User: Here are a head-to-tail stopper protein and an antibody Fv designed against it, numbered sequentially along each chain.

Target: MATTTPDRVTVQPAGAATCDVCQGRVDTSSTVTFADGTYSRRCSTHEDAKFDRAGVRRPLPATDIAPNTRVRLIGSQGYTGTFIRYYAPMPSGKRNVEVRWDRADVVMTVLETQIEAI

Starting design: VH: QVQLKQSGPGLVQPSQSLSITCTVSGFSLTESQIHWVRQSPGKGLEWLGLIDEDGDIEYSPAFISRLSISEDNSKSQVFFKMNSLQADDTAIYFCARYEKLGTIGAITYWGQGTSVTVSS VL: DIVMTQSQKFMSTTVGDRVSITCKASQNILIFFAWYQQKPGQSPKLLIYSISNRYTGVPDRFTGSGSGTDFTLTISNMQSEDLADYFCQQHTNNYPWTFGGGTKLEIK

Predicted structure:
């Protein structure tokens, strides 16, 4: 069981949101993001850290890397480059990405899970 | 102990389909990619395709029109099917485990191979 | 397709020798490179991954080196059990993955 403090809270538009702790319909909701890479939608009653072990958790939504962002191969100190773009998602939602690598100024494709912004 | 055990026919008629089942043990299919590679005297080692730990599939462009890869995670099995075999498809067909080793991975274990002869 | 070229198909050697097998990639492949050993009647076995890292159980006499496009597998103090075929491979996400044509070590 993860006992992590939420990193970020964002308010969603009114109407469609439900709280993942109580399933109540609310005009506003918060997104609670946990350090283990999951998130939960919470009403104002259930945003408190004491409810972090309660309710449904979902995988963290992907945040796109902007073009020209500096990236590196995860776990590598010498393989850095500039992010170009995403390819179309695979059925799982994962994407290949195109990077211009500093070594030999070569454009080469890697999986989005193999890189990180720096 | 990691093992990849292959089954399937050794002799195939021209124009028929080849089906091979790769049964894995010692790891879960959700932890590694399974790749298919064939080996022939004339063409050496040729990569055919993969199914990854999320179930995503990639095919070699040369084979995509007649190759199908699928899996049944509950049985720890990966299925390989290739249609319209011809004499130059005679080869040893391998399934192989690709896994992360530190920064980048590699193929760490190969199945025993399925020797396929397409009679002409 | 990225072409992996092993220019020597055969190399003659003797026990105790130092042998170097070369492989050239048609474009830079960063560290997405491996060496495999294959003995007659057997499946390939991983020797070296990420250019220079020995896989578990691989003797210290095997070393990998190179960068980007030019790669070398060196076997120091050659042993009789090292007589085999050796294949290089690239595994970038620029599919398909490709292998070198192989280098067979033979006893002189």

How does the antibody sit?

Advisor: VH Asp52, Asp54 and Asp56 in CDR-H2 form salt bridges with target Lys94. VL Leu30, Ile31 and Phe32 in CDR-L1 cover a hydrophobic patch including target Tyr79, Trp101 and Met108. In CDR-L3, VL Asn93 and Asn94 hydrogen-bond to target Asn96 and Thr109, respectively. Every structure and outcome here is a computed prediction, with nothing measured experimentally.

User: Is VH K100Y favourable or unfavourable for binding?

Advisor: Favourable, as predicted, and it becomes the working design. This CDR-H3 lysine has no stable contact, whereas tyrosine brushes target Glu47, Leu111 and Gln114. The pose shifts, letting VH Thr103 hydrogen-bond to target Gln114.

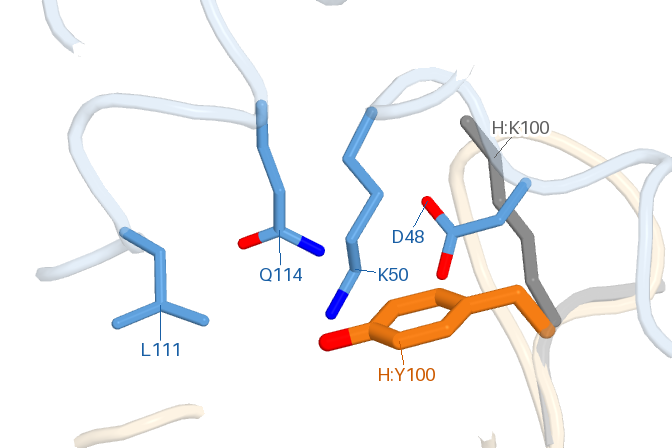
VH K100Y near target Asp48, Lys50, Leu111 and Gln114, with the old side chain gray, the new orange and target residues blue. The close-ups each come from a single predicted structure, whose polar contacts are dashed; the text goes by what most predictions agree on, which may be fewer bonds.

User: Does VH D52N+D56N bind tighter, looser or the same?

Advisor: Much looser in the prediction, with no reliable pose. Asparagine keeps aspartate's shape but lacks its charge, suggesting that target Lys94 needs acidic partners. The individual effects cannot be separated.

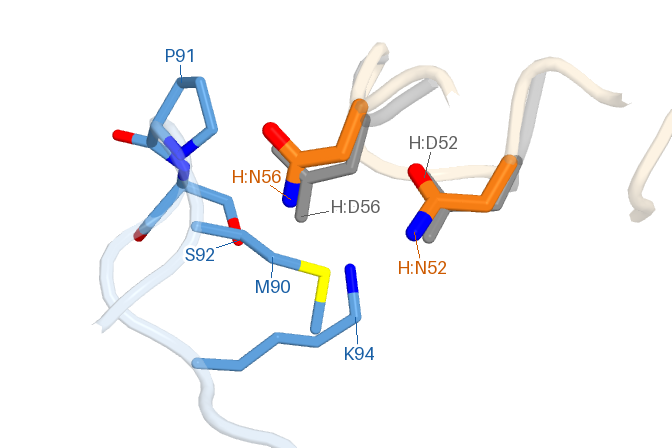
VH D52N+D56N with target Met90, Ser92 and Lys94.

User: True or false: VH Y100N outperforms the working design.

Advisor: False, they are predicted to tie. Asparagine loses tyrosine's light contacts, and hydrogen bonds to target Gln114 and Thr109 disappear elsewhere. The earlier gain may therefore owe more to removing lysine than to adding a ring. Tyr100 stays.

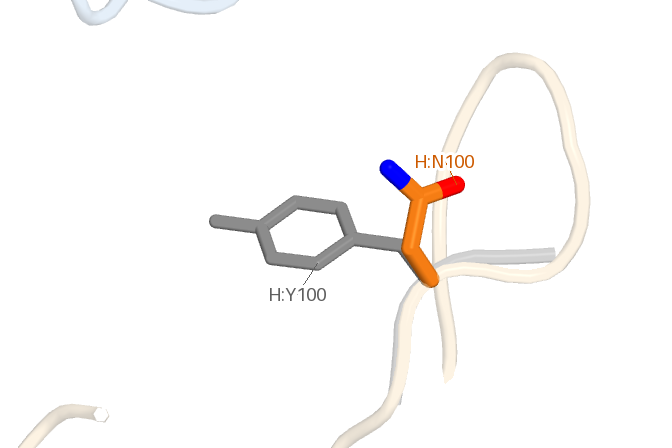
Close-up of VH Y100N.

User: Suppose VL I31F is present. Is this a poorer binder?

Advisor: Yes, a poorer one is expected. Phenylalanine keeps isoleucine's contact with target Tyr79 and adds Leu73, but the pose moves and VH Thr103 loses its hydrogen bonds to target Ile74 and Gln114. Extra bulk here seems to unseat CDR-H3.

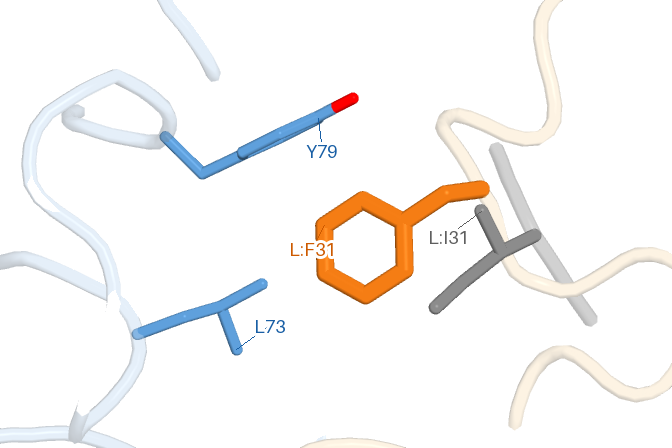
VL I31F with target Leu73 and Tyr79.

User: Is VL L30A favourable or unfavourable?

Advisor: Strongly unfavourable in the prediction. Leucine rests against target Trp101, Val106 and Met108, while alanine only grazes Met108, and VL Asn28 slips off target Val106. This patch apparently needs a side chain large enough to cover it.

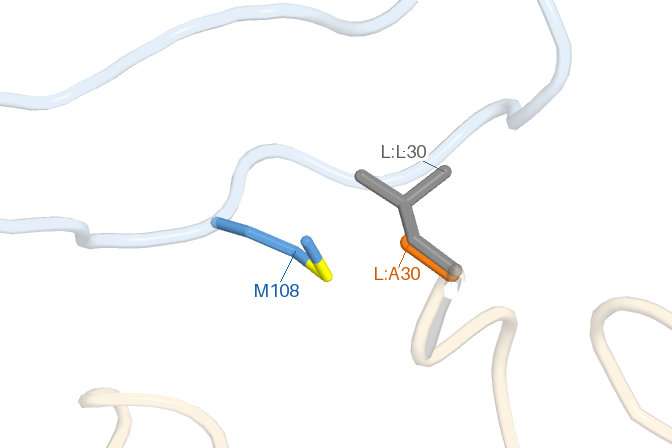
VL L30A with target Met108.

User: What is the verdict on VH D52K?

Advisor: Much looser predicted binding, without a dependable pose. A positive charge replaces a salt-bridge partner of target Lys94, probably turning attraction into repulsion.

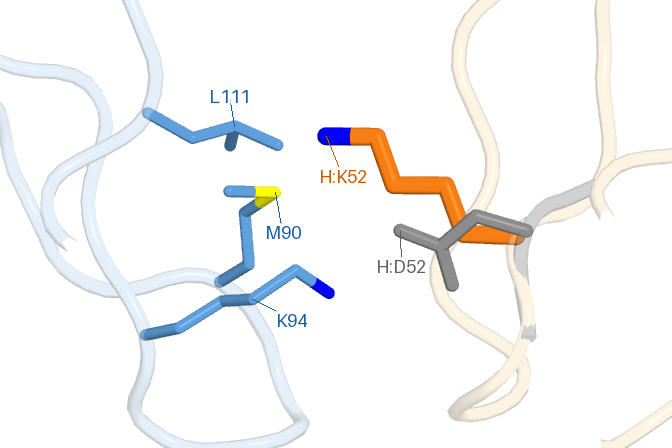
VH D52K with target Met90, Lys94 and Leu111.

User: True or false: VL T56K beats the working design.

Advisor: False, a tie is predicted. This CDR-L2 threonine only skims target Thr28, and lysine finds no lasting partner, so the position looks peripheral. Thr56 stays.

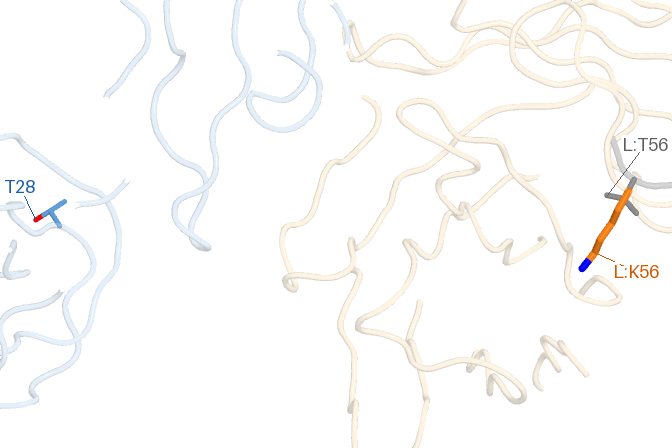
VL T56K with target Thr28.

User: Would VL N93L make a poorer binder?

Advisor: No, it is modelled as about equally good. Leucine still lies against target Thr109 and Val110 and reaches Leu111, but hydrogen bonds to target Asn96 and, from VL Asn94, to Thr109 are lost. Added hydrophobic contact may offset them. Asn93 stays.

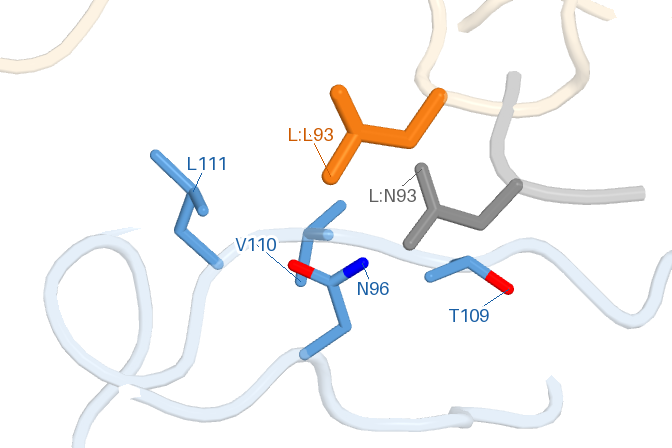
VL N93L with target Asn96, Thr109, Val110 and Leu111.

User: Is VH T103I favourable or unfavourable?

Advisor: Strongly unfavourable, with no trustworthy pose predicted. Threonine hydrogen-bonds to the backbone of target Ile74 and, through its own backbone, to Gln114. Isoleucine is bulkier and lacks the hydroxyl, and either difference could spoil the fit.

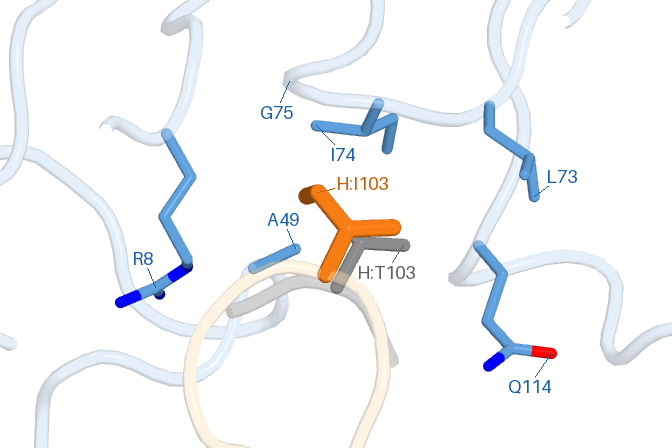
VH T103I with target Leu73, Ile74 and Gln114.

User: Is VH G102Q tighter, looser or the same?

Advisor: Looser, by prediction. Glycine lies lightly against target Glu47, Asp48 and Ala49, whereas glutamine holds no contact in a shifted pose. Having no side chain plausibly lets CDR-H3 approach closely.

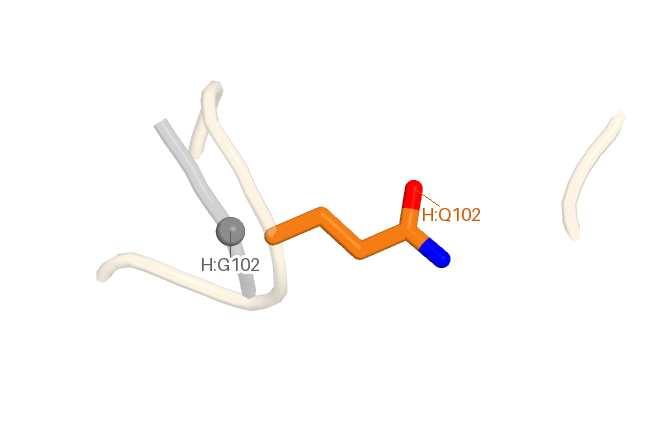
Close-up of VH G102Q.

User: True or false: VH E53Q+G102L outperforms the working design.

Advisor: False, it is predicted to do far worse, with no convincing pose. Glutamine removes the charge behind VH Glu53's salt bridge to target Lys50, and leucine again adds bulk at 102. Either or both could be responsible.

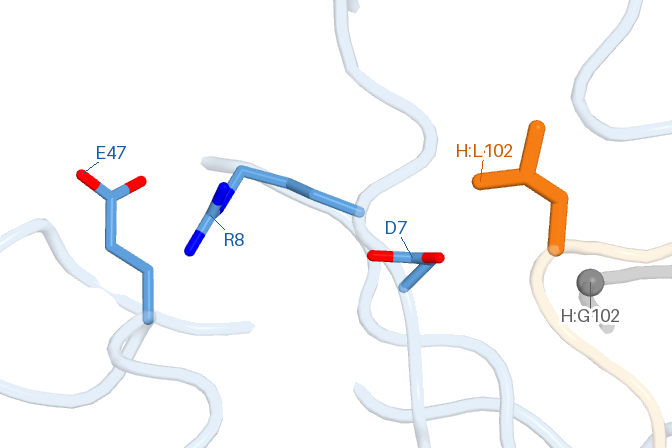
The VH G102L substitution with target Asp7, Arg8 and Glu47.

User: Suppose VH E99K+VL N94D is present. Is binding poorer?

Advisor: No, it is predicted to be better, and this becomes the working design. VH Glu99 only grazes target Ser44, while lysine hydrogen-bonds to that residue's backbone and forms a salt bridge with target Glu47, suiting this acidic stretch. VL Asp94 keeps asparagine's bond to the target Thr109 backbone and also engages its hydroxyl. Neither substitution can be credited alone.

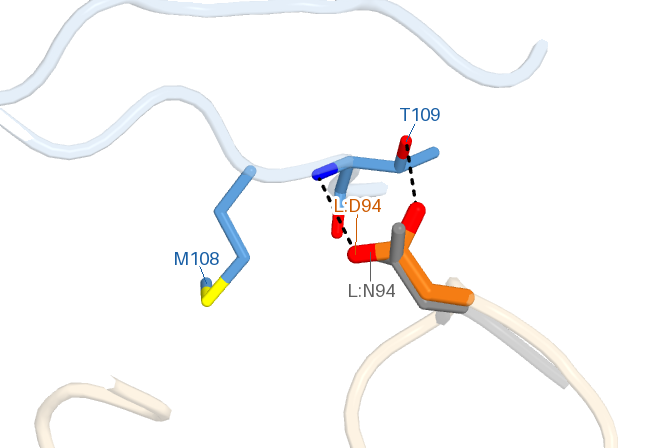
The VL N94D substitution with target Met108 and Thr109.

User: Is VH L101I favourable or unfavourable?

Advisor: Favourable in the prediction, so it is carried forward. Isoleucine settles against target Glu47, which leucine only brushes. VH Gly102 gains a backbone hydrogen bond to Glu47, and VH Glu31 meets target Thr45. Branching nearer the backbone may steady the loop.

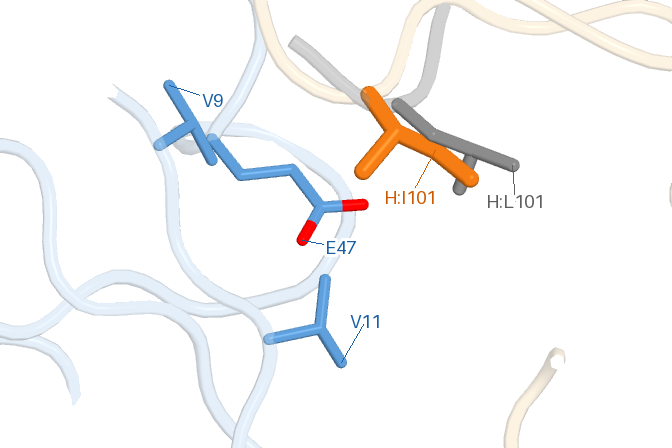
VH L101I with target Val9, Val11 and Glu47.

User: What is the verdict on VH D56G+VL Y49R?

Advisor: Much looser predicted binding. Glycine gives up aspartate's salt bridge to target Lys94, hydrogen bonds to Ser92 and contact with Met90, though VH Glu58 takes over at Ser92 and Met90. In the VL framework, arginine loses tyrosine's faint contact with target Val11, and CDR-L3 loosens from target Thr109. The lost charge is a plausible cause, but is not isolated.

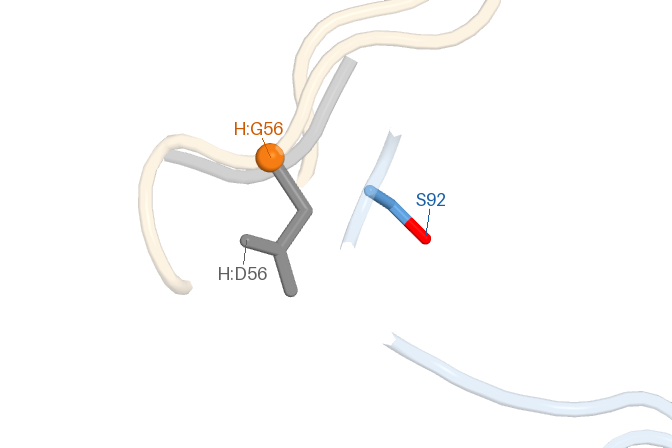
The VH D56G substitution with target Ser92.

User: True or false: VH D54M beats the working design.

Advisor: False, it is expected to fall far behind. Methionine contacts target Tyr39, Arg58, Ser92 and Lys94 but forfeits aspartate's salt bridges to Arg57 and Lys94. The pose shifts, and VH Glu53 loses target Lys50. Packing appears a poor replacement for charge on this basic surface.

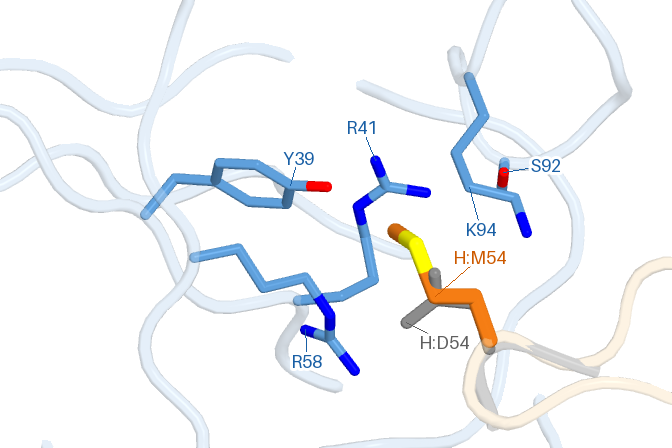
VH D54M with target Tyr39, Arg58, Ser92 and Lys94.

User: Which design is best overall?

Advisor: The one carrying VH E99K+K100Y+L101I and VL N94D, predicted to bind far better than the start, with a confidently modelled interface.

Final design: VH: QVQLKQSGPGLVQPSQSLSITCTVSGFSLTESQIHWVRQSPGKGLEWLGLIDEDGDIEYSPAFISRLSISEDNSKSQVFFKMNSLQADDTAIYFCARYKYIGTIGAITYWGQGTSVTVSS VL: DIVMTQSQKFMSTTVGDRVSITCKASQNILIFFAWYQQKPGQSPKLLIYSISNRYTGVPDRFTGSGSGTDFTLTISNMQSEDLADYFCQQHTNDYPWTFGGGTKLEIK

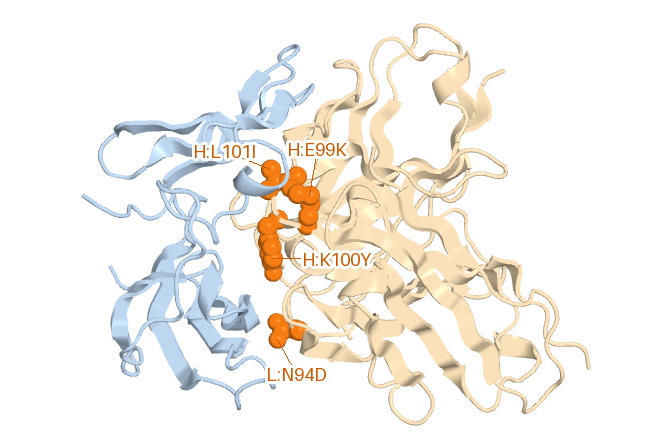
The final complex, with target pale blue, binder pale orange and substituted side chains as orange spheres.

User: What does this target want from a binder?

Advisor: The predictions favour aspartates at VH 52, 54 and 56 around target Lys94, probably helped by Glu53 facing target Lys50. They favour leucine at VL 30 and isoleucine at VL 31 on the hydrophobic patch. In CDR-H3, they favour isoleucine at 101, glycine at 102, threonine at 103 and an uncharged residue at 100. VH Lys99 facing target Glu47 and VL Asp94 facing target Thr109 are supported as a pair, while VL 56 and 93 look tolerant. The changes to avoid are neutralising or reversing the CDR-H2 charges, shrinking VL 30, and enlarging VL 31, VH 102 or VH 103.